# Replacing side chains on a minibinder for a MarR regulator

The target is a MarR family transcriptional regulator from Aliiroseovarius.

Target sequence: MTGANWPGRTQKESLGFLSQVLARRVDEAMKKQLAGLDLDFRFFMTLMQLLAQDGQSQRELGSKLNLPEYQVSRNLDAMANGGLIERRTNPSSRRTTQVFLTIKGRTLAEKLPPLITDLNDRFLSVLTRDERVMLIKMLQRILSLTD

Starting minibinder: SKTFLERLAALFVSSDSQRGLFQFFLFYLALTGSSKPSEKEIVAAFQQATDIFSKVARERERERERE

In silico complex, binder last:
Amino acid sequence: MTGANWPGRTQKESLGFLSQVLARRVDEAMKKQLAGLDLDFRFFMTLMQLLAQDGQSQRELGSKLNLPEYQVSRNLDAMANGGLIERRTNPSSRRTTQVFLTIKGRTLAEKLPPLITDLNDRFLSVLTRDERVMLIKMLQRILSLTD
Amino acid sequence: SKTFLERLAALFVSSDSQRGLFQFFLFYLALTGSSKPSEKEIVAAFQQATDIFSKVARERERERERE
């Protein structure tokens, strides 16, 4: 089923394959960095959201992270058990549970932006500034052709 | 009329939305950030990327529900 769809070679399959390899490599590098912090990837995303805006509701976190409410609740339970977050009932709205970083949680969350900088450097540093600009322009052309 | 960033985000929306969001965020940061972004810039980029990604993901969900 792997016929050549491009003149003279399987460039379409190679681009698709290379895209998947890149995505997998980014994921593996992130997991390695998080293992060094003893931090679950699920908690990483919630920590980043709370670092950006502490005191968000569970509903807001689920919406922003595109997670169903039961999974947000499960993740927050685990993070609370780990001492990373605490929940508070909003005095102005008893139906709203707000989520806050603890001191331990904030200390850990503040390590994440430098980690992201290191990841970014590892995957993009092989490209010059001009090469990054050209890559962006090529992607813009490709995406405009698709719709 | 979708923006370029919304079209890009659509490539990352999948059944594993957490990984897709993170991958889109890194691309977003590379495209829009300075060559050496501060922590404040990284946090702001993350929030903007989540807003764009979640919008696209909800639109995909609505399209699936109409089918």

All structures here are models, and every effect on binding is a prediction drawn from them, not a measurement.

## Contacts along the binder's three helices

The first candidate changes R to K at position 7, in the binder's first helix, and V to N at position 43, in its third. The pair is computed to be unfavorable, so the starting design remains the parent, the best design so far. K7 stays against the target's D147 and adds a salt bridge. N43, like the valine, meets the target's L51 and A52, but a polar amide finds no hydrogen-bond partner in those side chains, which may outweigh the gain.

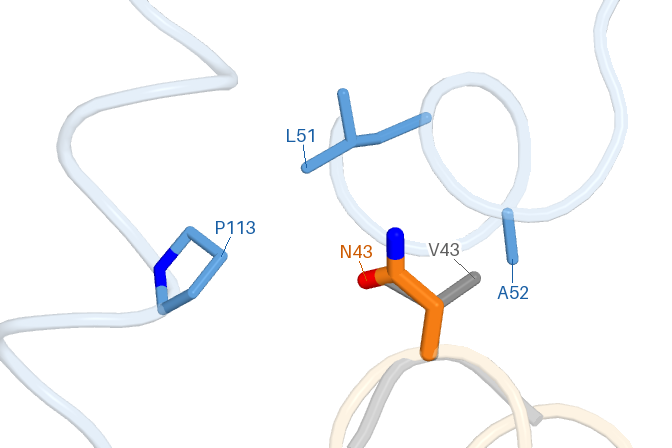
V to N at position 43 near the target's L51, A52 and P113, with the old side chain gray, the new one orange and target residues blue. Dashes in these pictures mark polar contacts in a single prediction; the description keeps to bonds found in a majority of the models.

Next come Q to G at position 18, in the second helix, and I to L at position 42, in the third. The computed effect is unfavorable. Q18 hydrogen-bonds to the backbone of the target's L65 and rests on L67, whereas glycine only grazes that surface and tends to weaken helices. L42 keeps the isoleucine's contacts with the target's P113 and I116, so the visible loss is at position 18.

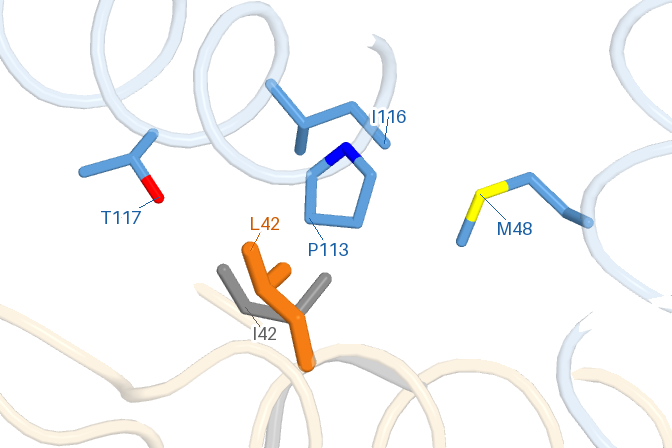
I to L at position 42, with the target's M48, P113, I116 and T117.

Replacing E to Y at position 39 and T to N at position 50, both in the third helix, is computed to be unfavorable. The tyrosine extends the glutamate's contact with the target's P113 to L51 and E110, and N50 preserves the threonine's hydrogen bond to the target's Q49. These contacts do not explain the result.

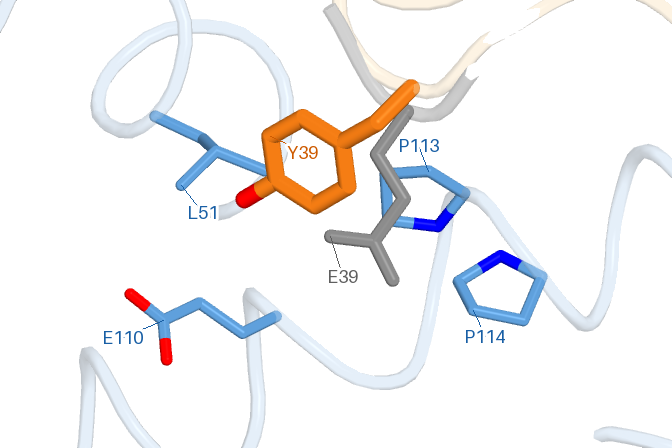
E to Y at position 39, with the target's L51, E110, P113 and P114.

In the second helix, Q to W at position 18 accompanies F to I at position 22. This candidate is computed to be unfavorable. W18 lies against the target's F41, R42 and L67 but gives up the bond to the L65 backbone. The smaller I22 still touches the target's F41, F44 and M45 but no longer reaches M30. Either loss could matter.

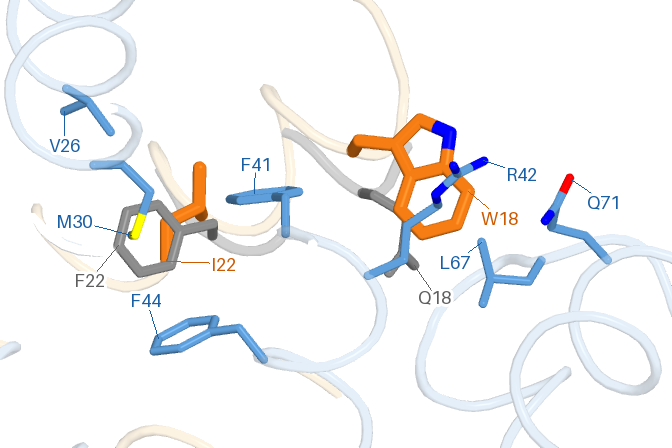
F to I at position 22 and Q to W at position 18, with target residues including M30, F41, R42, F44 and L67.

With F to Y at position 25, in the second helix, and D to L at position 51, in the third, the computed effect is roughly neutral, and the parent stays. Y25 sits on the target's I116 as the phenylalanine does. The new leucine forfeits a salt bridge to the target's K64, while the binder's Q47 gains a hydrogen bond to the target's Q49. That salt bridge may be dispensable, or small gains may offset its loss.

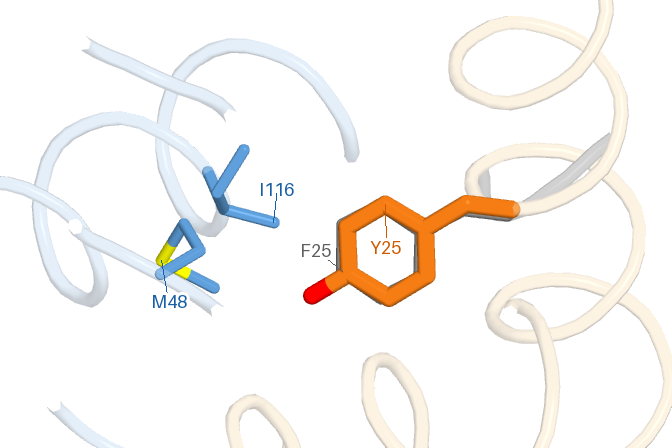
F to Y at position 25, with the target's M48 and I116.

## The second helix and its neighbors

The next candidate combines L to F at position 26, in the second helix, with V to I at position 43. It is computed to be favorable and becomes the parent. L26 only brushes the target, whereas F26 settles against the target's V26, L119, N120 and F123. The ring plausibly fills a mostly hydrophobic pocket that leucine leaves partly empty. I43 keeps the target's L51 and A52 as neighbors and may also help with its extra carbon.

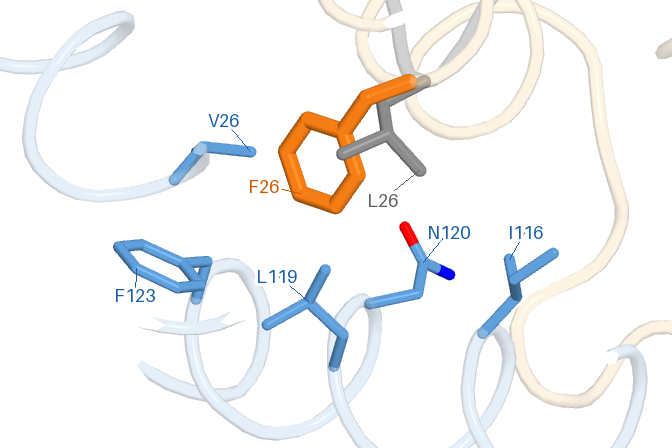
L to F at position 26, with the target's V26, I116, L119, N120 and F123.

Changing F to W at position 4, in the first helix, and F to R at position 22 is computed to be favorable, and both replacements carry forward. R22 gives up the ring's contacts with the target's V26 and M30, but keeps F41, F44 and M45 and forms a salt bridge with D27. Arginine may suit this site because its hydrocarbon stem can lie on nonpolar residues while its charged tip reaches the acid. The binder's Q23 and S54 also gain hydrogen bonds to the target's backbone. W4 retains only the target's Q140, losing L139 and L143, so its contribution is unclear.

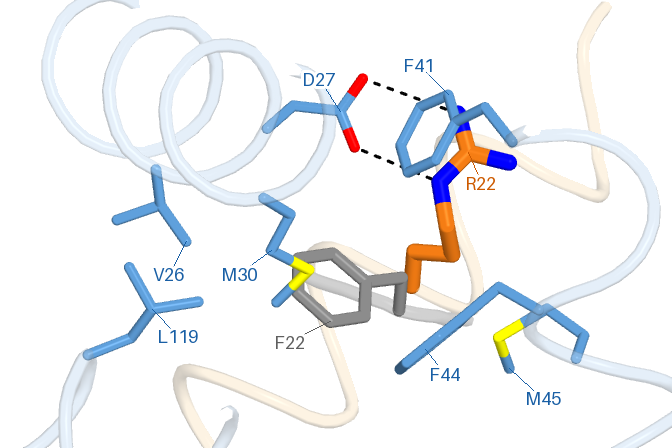
F to R at position 22, with target residues including D27, M30, F41, F44 and M45.

For R to K at position 22 with Q to D at position 47, in the third helix, the computed effect is unfavorable. K22 keeps the salt bridge to the target's D27 but trades F44 for M30. D47 stays on the target's A52 and adds a hydrogen bond to Q49 and a salt bridge to K64. Meanwhile, the binder's Q18 and Q23 lose their bonds to the target's backbone. Preserving the charge at position 22 evidently does not guarantee the same fit.

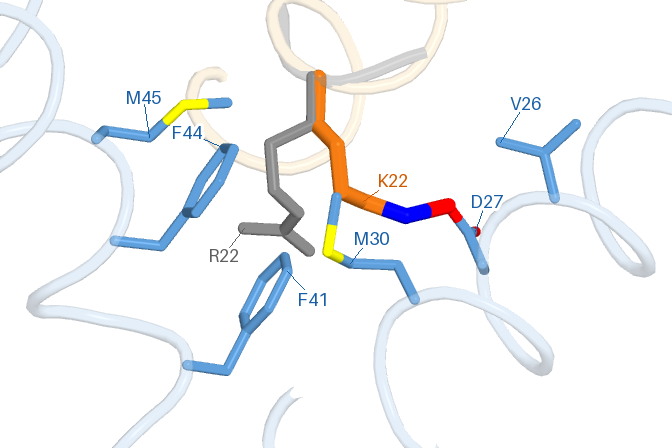
R to K at position 22, with target residues including D27, M30, F41 and F44.

Two adjacent replacements, F to Q at position 26 and F to R at position 27, are computed to be strongly unfavorable. In the parent, F26 fills its pocket and F27 leans on the target's L22 and A23. The candidate has no reliably modeled binding position, so its contacts cannot be read. Putting polar groups on both nonpolar surfaces is a plausible cause.

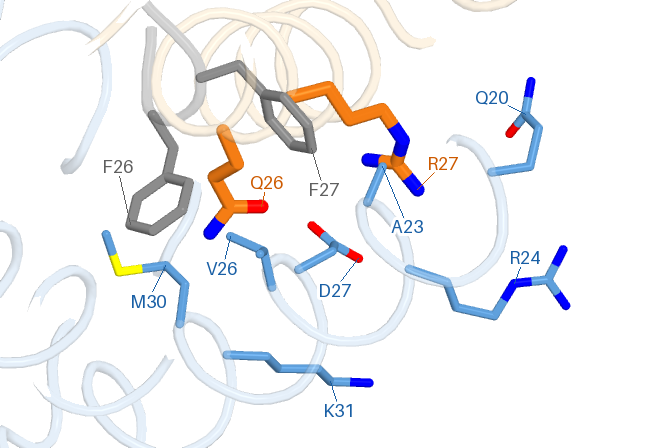
F to Q at position 26 and F to R at position 27, with target residues including A23, V26, D27 and M30.

## The first helix and the pocket around position 26

Pairing W to I at position 4 with F to L at position 26 is computed to be unfavorable. I4 keeps the target's Q140 and adds I136. L26 touches the target's V26 and M30 but loses L119, N120 and F123, suggesting again that leucine cannot span the pocket.

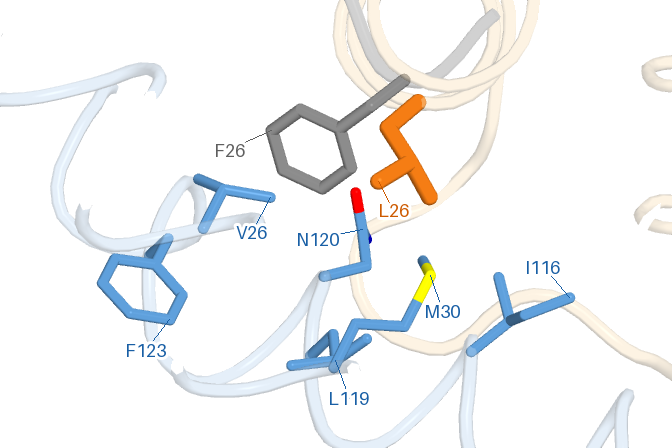
F to L at position 26, with target residues including V26, M30, L119, N120 and F123.

R to W at position 7, together with F to M at position 26, gives an unfavorable computed effect. W7 loses the arginine's salt bridge to the target's D147 and scarcely meets L143. M26 reaches the target's V26, M30, I116 and L119 but misses N120 and F123. A flexible chain may substitute poorly for a flat ring, although the lost salt bridge could also be responsible.

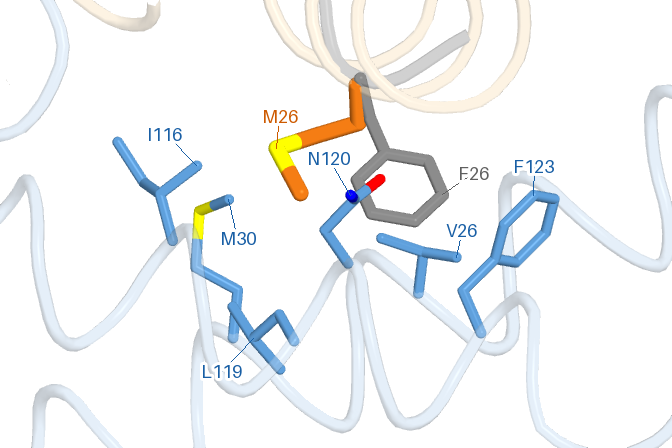
F to M at position 26, with target residues including V26, M30, I116, L119 and F123.

Another candidate carries L to Q at position 8, in the first helix, and F to Q at position 26. It is computed to be highly unfavorable. Q8 still meets the target's L143, now offering an amide in place of a nonpolar tip. Q26 contacts only the target's V26 and M30, and the binder's Q18 loses its backbone bond. Both replacements probably weaken hydrophobic packing.

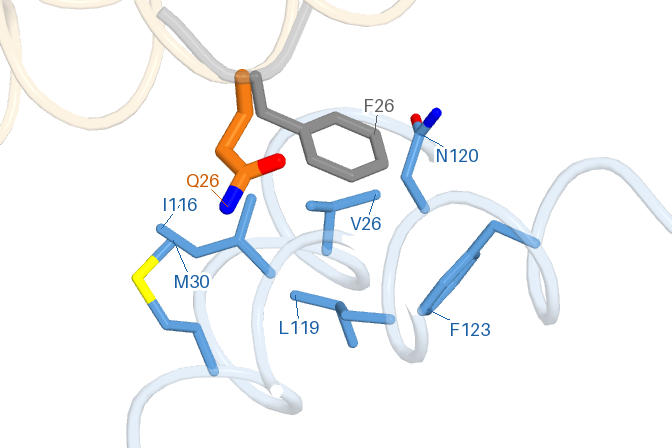
F to Q at position 26, with target residues including V26, M30, L119 and F123.

When R to F at position 22 joins F to Q at position 26, the result is computed to be unfavorable. F22 covers the target's M30, F41, F44 and M45 but cannot form a salt bridge with D27, and Q26 retains only V26. The binder's Q23 and S54 lose their bonds to the target's backbone. The setback is smaller than with the earlier glutamine candidates, perhaps because the restored ring supplies some nearby nonpolar packing.

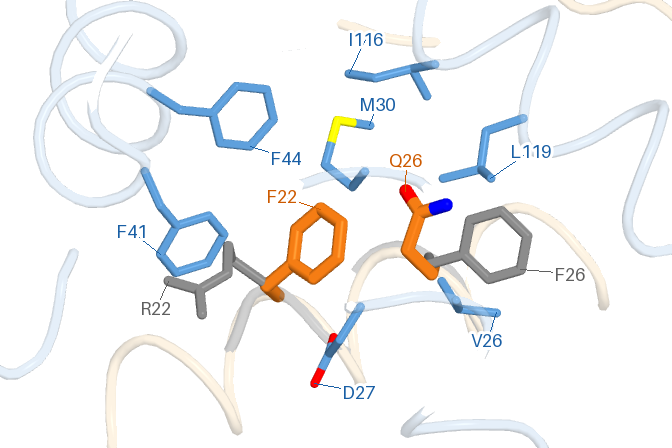
R to F at position 22 and F to Q at position 26, with target residues including V26, D27, M30, F41 and F44.

## Across the second and third helices

R to N at position 19 and F to K at position 25, both in the second helix, are computed to be very unfavorable. In the parent, R19 only skims the target's D27, while F25 rests on I116. The candidate's placement is too uncertain to assign contacts. A charge beside that isoleucine is a likely liability, though removing a positive charge near D27 may also hurt.

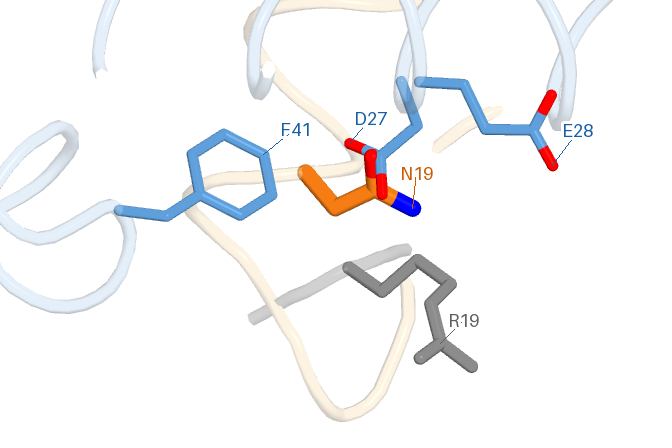
R to N at position 19, overlaid on the parent's pose, with the target's D27, E28 and F41.

The computed effect of F to Q at position 26 with A to S at position 57, in the third helix, is strongly unfavorable. S57 makes a hydrogen bond to the target's N66, which the alanine hardly reaches. Q26 again abandons the target's L119, N120 and F123, keeping V26 and touching M30. Since the serine is a modest change, the vacated pocket is the likelier cause.

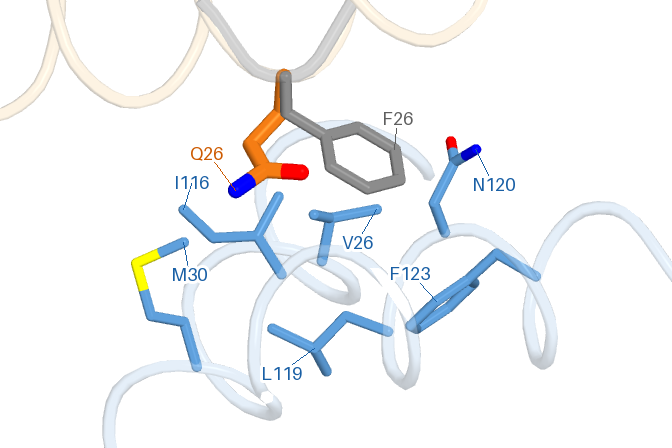
F to Q at position 26, with target residues including V26, L119, N120 and F123.

Within the third helix, I to L at position 43 plus F to K at position 53 is computed to be highly unfavorable. The parent's I43 lies against the target's L51 and A52, and its F53 makes only slight contact with N66. No dependable bound arrangement emerges for the candidate. Leucine's different branching may fit poorly, or losing F53 may disturb the binder's own fold.

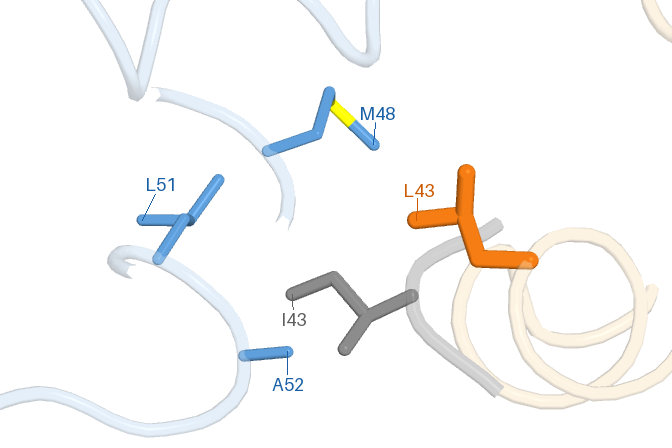
I to L at position 43, overlaid on the parent's pose, with the target's M48, L51 and A52.

I to L at position 42 and F to L at position 46, a turn apart in the third helix, are computed to be strongly unfavorable. L42 keeps the target's P113 but loses I116 and T117. L46 meets the same target residues as the ring, M45, M48 and Q49, with less bulk. The binder's P37 also loses a backbone hydrogen bond, and its D51 a salt bridge, suggesting that the helix sits differently.

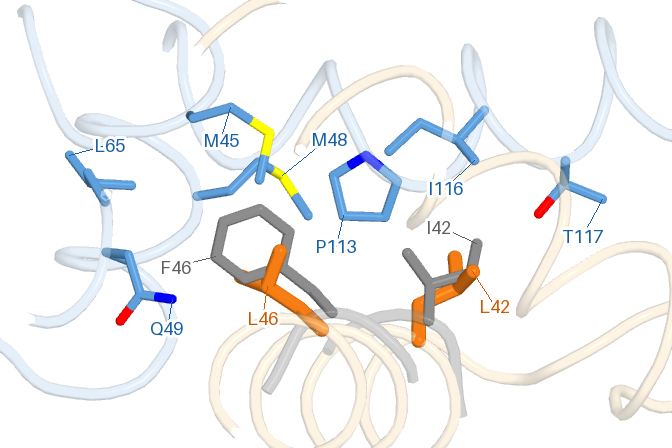
F to L at position 46 and I to L at position 42, with target residues including M45, M48, Q49, P113 and I116.

A candidate with L to M at position 21, in the second helix, and I to V at position 42 is computed to be favorable and replaces the parent. M21 keeps the leucine's contacts with the target's M45 and L65. V42 holds the target's P113 and I116, while contact with T117 passes to the binder's P37. Hydrogen bonds elsewhere are both gained and lost, so the contacts give no clear explanation. Valine does preserve isoleucine's branching next to the backbone, which leucine lacks.

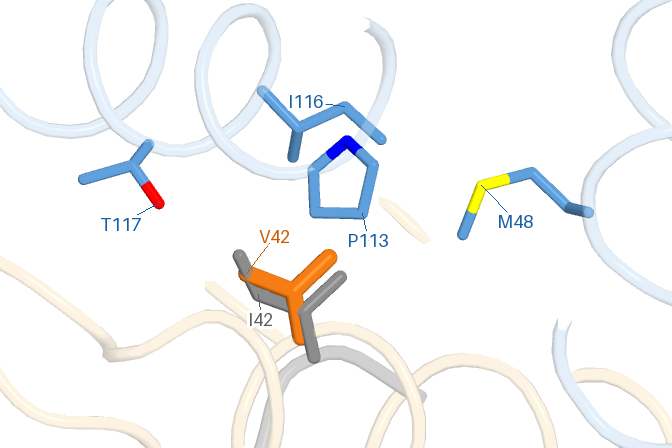
I to V at position 42, with the target's M48, P113, I116 and T117.

## The interface as a whole

This last candidate is the best overall, with a confidently modeled interface and predicted binding far more favorable than the starting design's. It carries W4, M21, R22, F26, V42 and I43.

Final sequence: SKTWLERLAALFVSSDSQRGMRQFFFFYLALTGSSKPSEKEVIAAFQQATDIFSKVARERERERERE

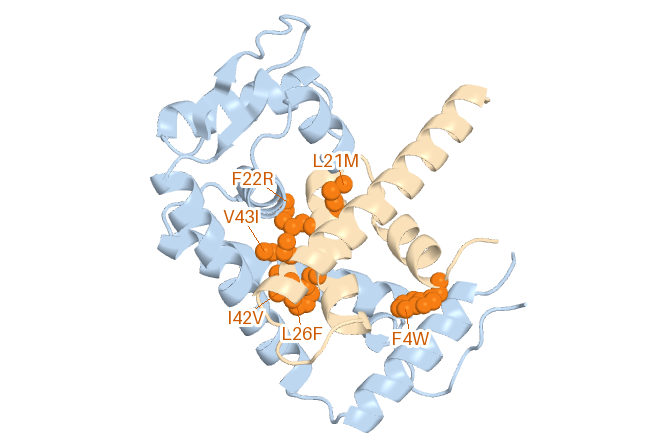
The final complex, with the target pale blue, the binder pale orange and side chains that differ from the start as orange spheres.

The predictions most consistently favor phenylalanine at binder position 26, against the target's V26, M30, L119, N120 and F123. At position 22 they favor arginine, which combines nonpolar packing on the target's F41, F44 and M45 with a salt bridge to D27. Because replacements come in pairs, each preference remains an inference.

Around these positions, the models favor a nonpolar face on the binder: rings at 25, 27 and 46, methionine at 21, valine at 42 and isoleucine at 43. The first helix covers the target's L143 with W4, R7 and L8, and the binder's Q18 supplies a hydrogen bond to the target's L65 backbone.

The predictions argue against leucine, methionine or especially glutamine at position 26, against polar or charged groups on the nonpolar face at 8, 25, 27 and 43, and against assuming that leucine can stand in for isoleucine. They favor filling the hydrophobic core first, since an added hydrogen bond or salt bridge at the rim does not appear to make up for poorer packing.